# Side-chain replacements in a nanobody against a Duncaniella aldolase/chorismate mutase

The starting design is a 120-residue nanobody (VHH), modelled against a largely helical surface of phospho-2-dehydro-3-deoxyheptonate aldolase/chorismate mutase from uncultured Duncaniella sp. The target chain may represent one domain of that protein.

Target sequence: MLSLLVVRDEHYSTEGLHQLRGQIDECDNQLMDLLAKRMRVCREIGTYKKEHNMTIVQTSRYNEILDKRGAQAALCGMSPEFAAQIFEHIHEESVRQQLEILNQK

Starting nanobody: QVQLQESGGGLVQAGGSLRLSCAASGSTSGIRATGWYRQAPGKEREQVAGILRSGLSDYADSVKGRFTISRDNDTVYLQMNSLKPEDTAVYYCAAVVVNYGSRRGASEYWGQGTQVTVSS

Numbering runs sequentially along each chain and follows no antibody scheme. The binder's CDR1 lies against target Y62, L66 and E88, while CDR2 spans the target loop around V57 and the helix bearing E92. CDR3 runs along target N63 to D67, and framework residues Y37 and Q47 hydrogen-bond to target T59.

Every structure and effect reported here comes from a computational model of the interface, not from measurement. Each design is made from, and compared with, the best one so far, called the template.

## E108Q

With E108Q, the binder is predicted to bind the target about as before. In this CDR3 position, both residues hydrogen-bond to target S60 and make the same contacts with N63, suggesting that the charge is dispensable. The template keeps glutamate.

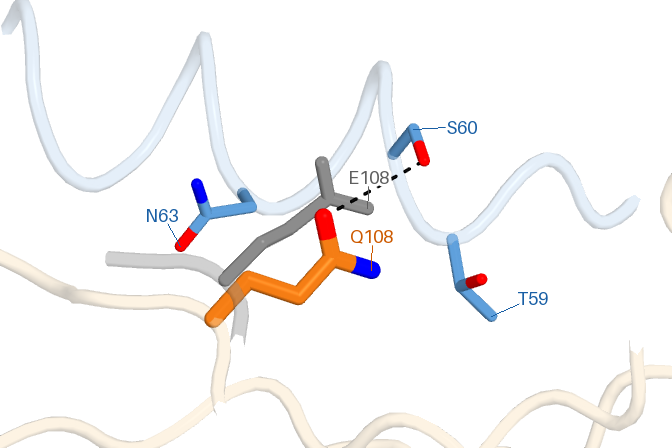
E108Q beside target T59, S60 and N63, with the old side chain in gray, the new in orange and target residues in blue. In every panel, a dashed line is a polar contact in that particular model; the description keeps to bonds found in a majority of the models.

## G105Y

Under G105Y, predicted binding to the target is better. The CDR3 glycine offers only backbone hydrogen bonds to target D67. Tyrosine retains a backbone bond there and lays its ring against target G70, A71, A74 and P80. Covering these small residues plausibly outweighs the lost contact between binder V98 and target A84. This design becomes the template.

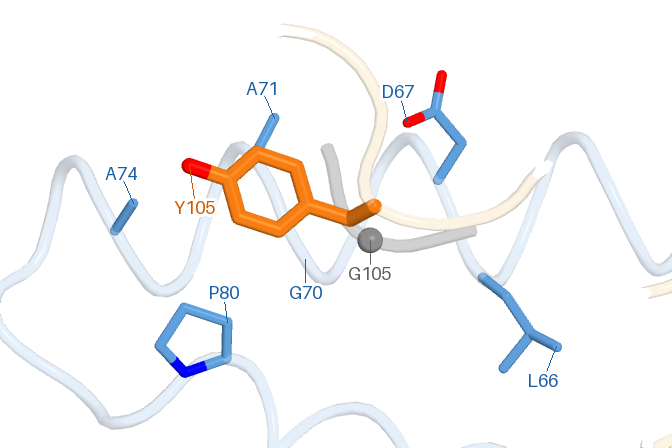
G105Y with target D67, G70, A71, A74 and P80.

## G50M

With G50M, the modelled hold of the binder on the target loosens. Glycine in this CDR2 position only grazes target V57, whereas methionine rests against V57 and T59. Although neighbouring residues also gain packing, binder Y37 loses its hydrogen bond to target S60, and binder Q47 loses its bonds to target T59. The bulk appears to disturb this polar network, and glycine stays.

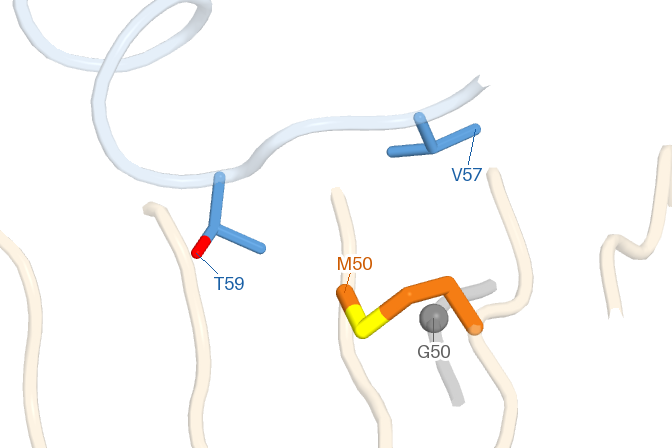
G50M with target V57 and T59.

## A106S

With A106S, the binder is expected to bind the target more avidly. Serine preserves the CDR3 alanine's packing against target L66 and D67, adding a hydrogen bond to N63 and a backbone bond to D67. A small hydroxyl group seems to reach a polar partner without crowding the helix. S106 joins Y105 in the template.

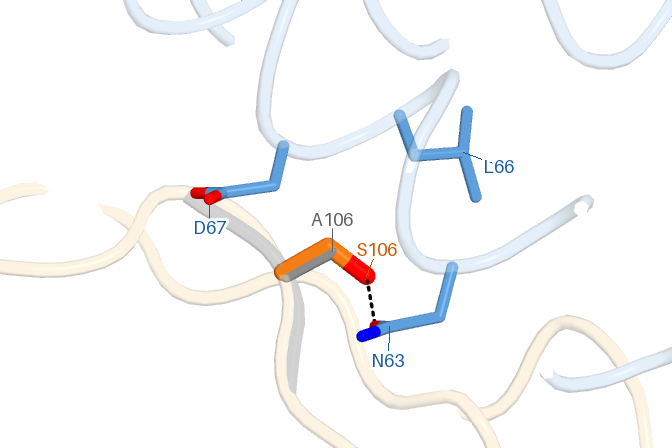
A106S with target N63, L66 and D67.

## S54T

Under S54T, computed binding is far worse. The CDR2 serine hydrogen-bonds to target E92 through both side chain and backbone. Threonine keeps the side-chain bond and presses against E92, but its backbone bond disappears, as does one from binder R53. The extra methyl group probably keeps the carboxylate from settling against the loop, and serine is retained.

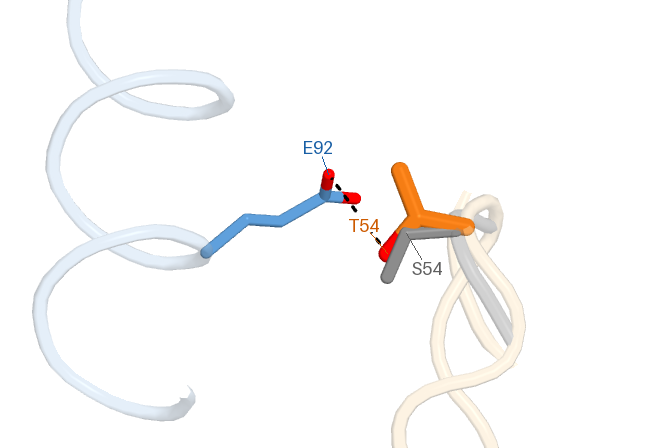
S54T with target E92.

## Y105S

With Y105S, the binder's predicted hold slackens. Serine still contacts target D67 and G70 and hydrogen-bonds to the backbone of A71, but gives up the ring's packing against A71, A74 and P80. Next door in CDR3, binder S106 trades packing for additional hydrogen bonds. These polar gains apparently cannot substitute for broad aromatic coverage, so tyrosine remains.

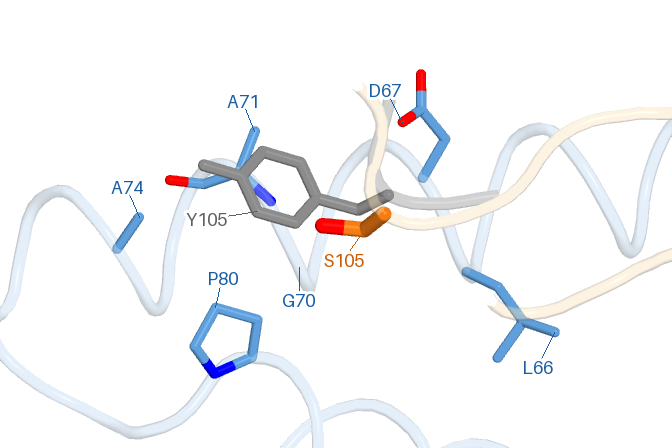
Y105S with target D67, G70, A71, A74 and P80.

## D58Q

With D58Q, the prediction is that the binder may well bind far less avidly. The CDR2 aspartate hydrogen-bonds to the backbone of target I56 and lies against V57 and L99. Glutamine is longer and neutral, but the variant cannot be placed reliably, so its contacts offer no explanation. The template is unchanged.

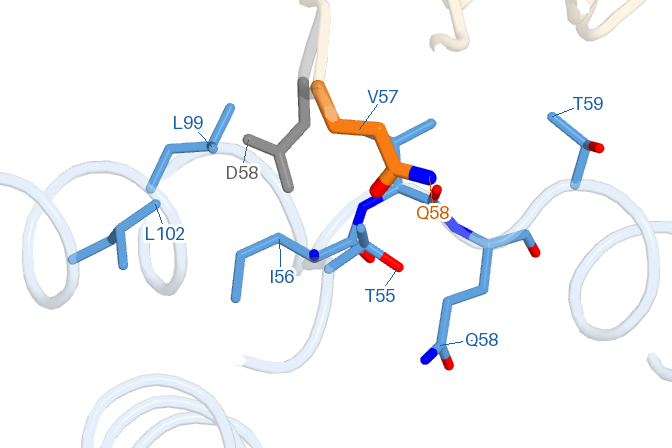
D58Q laid onto the template's pose, with target residues including I56, V57 and L99.

## L52N+Y100V

Under L52N+Y100V, predicted binding is much worse. In the template, L52 of CDR2 nestles among target V57, Y62, H91, E92 and V95, while Y100 of CDR3 meets target P80 and E81. The replacements make the first site polar and the second smaller. No dependable pose emerges, and this design alone cannot apportion the loss. Neither is kept.

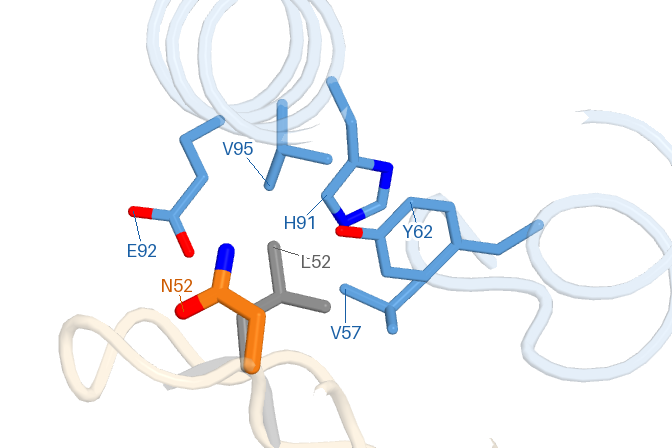
L52N with target V57, Y62, H91, E92 and V95.

## Y59R+S102G

With Y59R+S102G, the computed hold on the target tightens. Binder position 59, in CDR2, only brushes target T55 with either side chain, and position 102, in CDR3, has no consistent target contact before or after. The contacts do not explain the gain, and neither replacement can be credited separately. Both enter the template.

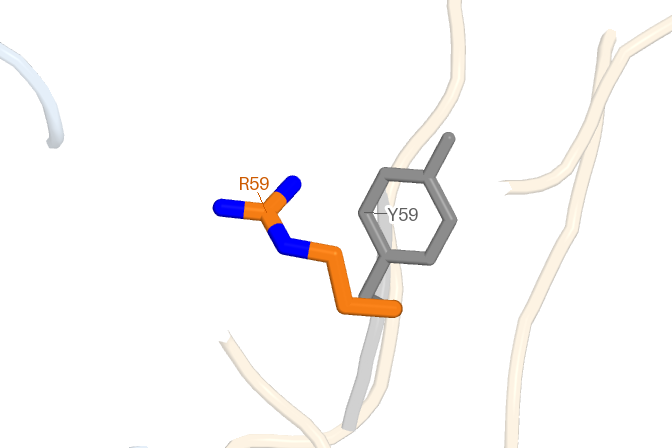
Y59R, with no target residue near enough to be drawn.

## L52N

With L52N alone, the binder is predicted to bind far less avidly. Asparagine touches target E92 but abandons leucine's contacts with V57, Y62, H91 and V95. Binder Q47, D58 and Y105 also lose contacts. A polar amide seems ill suited to this largely nonpolar pocket, which could suffice to explain the earlier result with Y100V. Leucine stays.

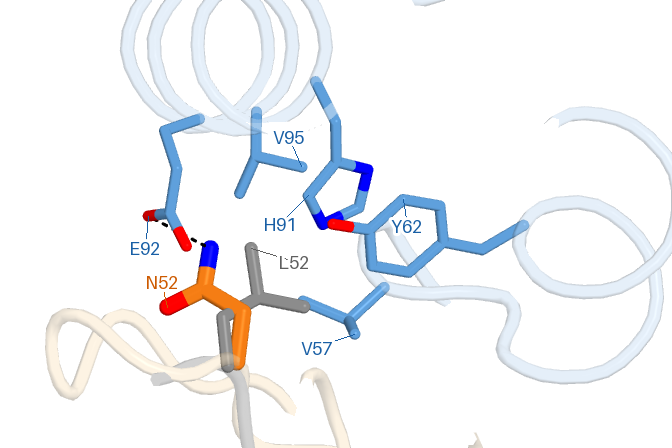
L52N alone, with target V57, Y62, H91, E92 and V95.

## S106T

Under S106T, modelled binding is far worse. Threonine still hydrogen-bonds to target N63 and touches L66, and it adds backbone-mediated bonds, but it no longer packs against D67. Elsewhere in CDR3, V98 regains target A84, while Y105 loses target A74, S107 its bond to target N63, and E108 its packing against target S60. The branched side chain may shift the loop, and the template keeps serine.

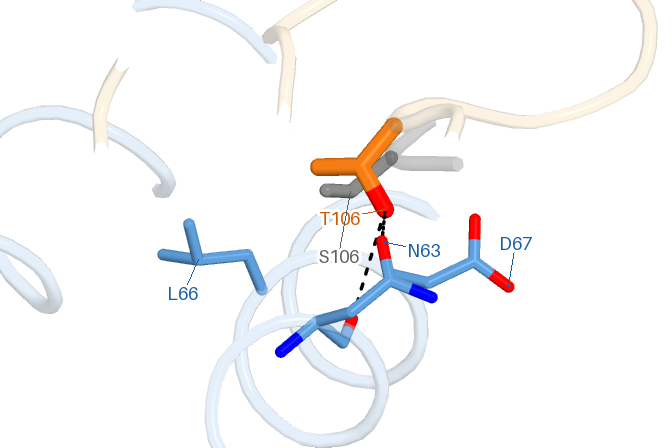
S106T with target N63, L66 and D67.

## V96R

With V96R, the binder's hold is expected to loosen sharply. The CDR3 valine sits against target T59 and N63, where a long, charged arginine probably lacks room. The variant's placement is too uncertain to confirm this, and valine is retained.

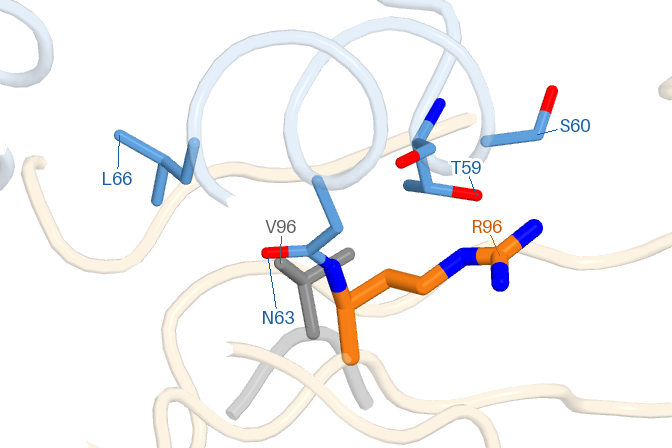
V96R with target T59, S60, N63 and L66.

## G50K

With G50K, the binder is computed to bind much less avidly. The CDR2 glycine lies just within reach of target V57 and T59, and the lysine variant has no trustworthy pose. Together with the methionine result, this suggests little space for a long side chain, charged or not. Glycine stays.

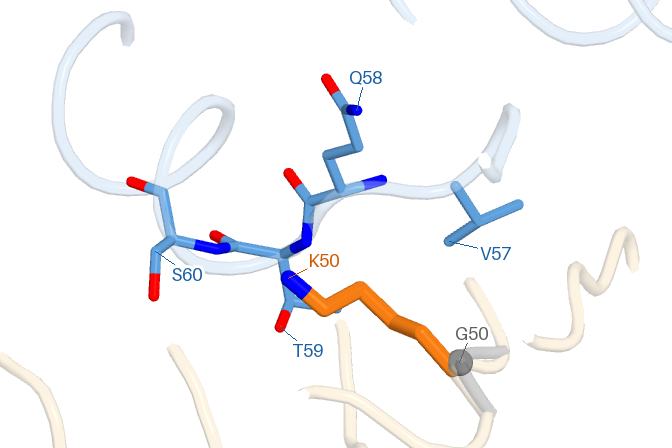
G50K laid onto the template's pose, with target V57, Q58, T59 and S60.

## D58E

Under D58E, predicted binding is far worse. Glutamate hydrogen-bonds to the backbone of target I56 and V57, but its packing moves from V57 and L99 toward T55. Within CDR2, L52 also loses target V57, and L56 loses target V95 and L99. Because glutamate preserves the charge and shares glutamine's extra methylene, length is the likelier problem in both variants. Aspartate remains.

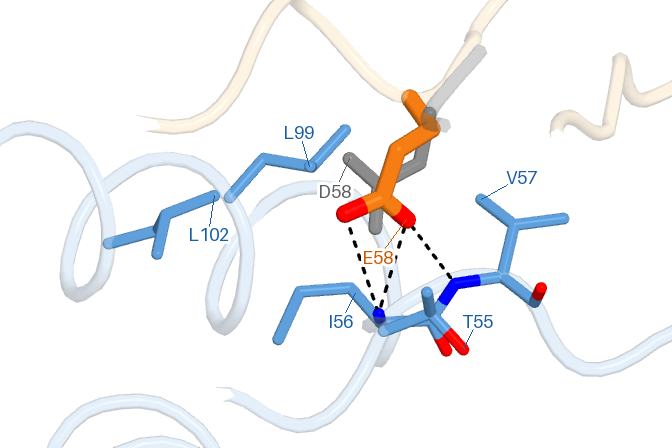
D58E with target T55, I56, V57, L99 and L102.

## G35H+V96D

With G35H+V96D, the modelled hold weakens greatly. The CDR1 glycine skims target T59, which the CDR3 valine also contacts along with N63. Histidine could crowd this spot and aspartate could bury a charge, but the complex is not reliably modelled and the effects cannot be separated. Neither is adopted.

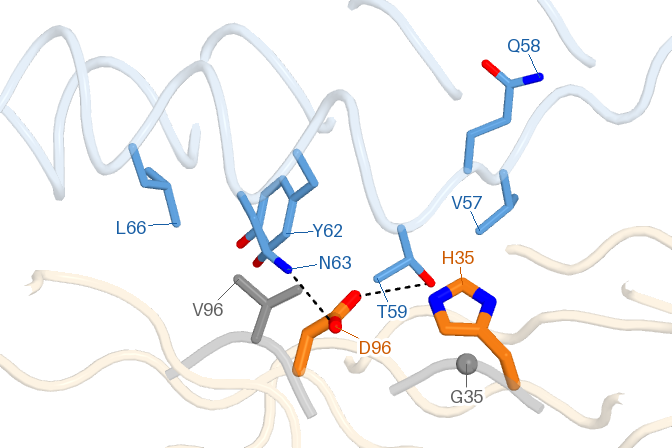
G35H+V96D with target residues including T59, Y62 and N63.

## L52H+V96Y

With L52H+V96Y, the binder is predicted to bind far less avidly. Two aliphatic side chains give way to more polar rings, one in the pocket around target Y62 and V95, the other against target T59 and N63. Either might fit poorly, although no credible pose is available to show how. The template stands.

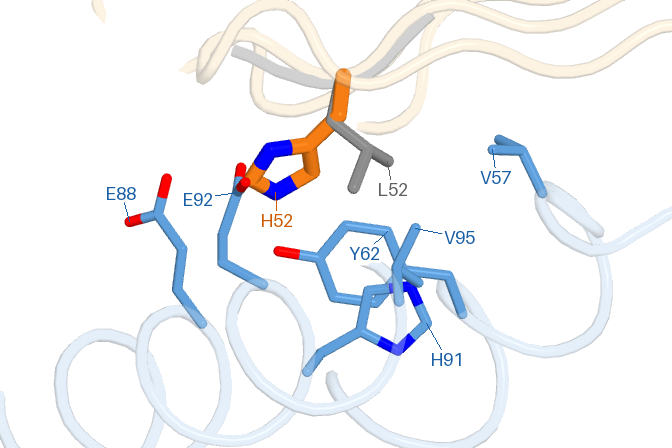
L52H laid onto the template's pose, with target residues including V57, Y62, H91 and V95.

## Y59R+S102G+G105Y+A106S

The best design overall carries these four replacements and is predicted to bind far better than the starting nanobody, with a confidently modelled interface.

Final nanobody: QVQLQESGGGLVQAGGSLRLSCAASGSTSGIRATGWYRQAPGKEREQVAGILRSGLSDRADSVKGRFTISRDNDTVYLQMNSLKPEDTAVYYCAAVVVNYGGRRYSSEYWGQGTQVTVSS

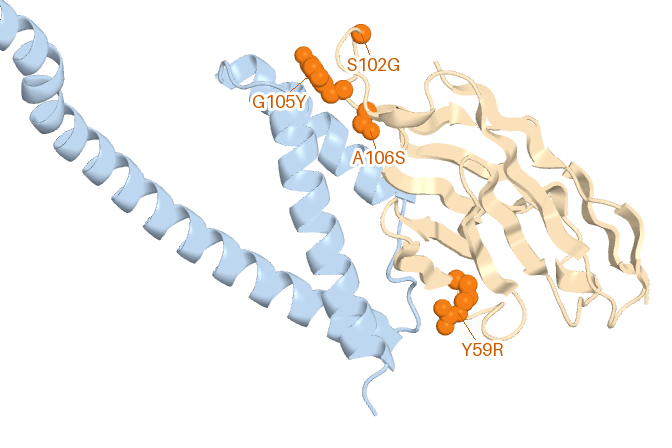
The final complex, with the target in pale blue, the binder in pale orange and side chains that differ from the start as orange spheres.

The predictions favor a binder whose CDR2 fits this target closely. That means leucine at 52 in the pocket around target Y62 and V95, serine at 54 to hydrogen-bond with target E92, and a short aspartate at 58 against the backbone of target I56. In CDR3, they favor a compact valine at 96, an aromatic ring at 105 over target G70, A71, A74 and P80, and a small, unbranched, hydroxyl-bearing side chain at 106 beside target N63.

Salt bridges from binder R32 and R53 to target E88, and from binder R104 to target D67, persist in the final model, although their contribution is untested. Binder position 108 accepts glutamate or glutamine, and R59 and G102 are supported only as a pair.

The predictions disfavor long side chains at binder position 50, a polar amide at 52 and arginine at 96. They also caution against seemingly conservative replacements at snug sites: a single added carbon at 54, 58 or 106 sharply weakens predicted binding, even though the new side chain still forms hydrogen bonds.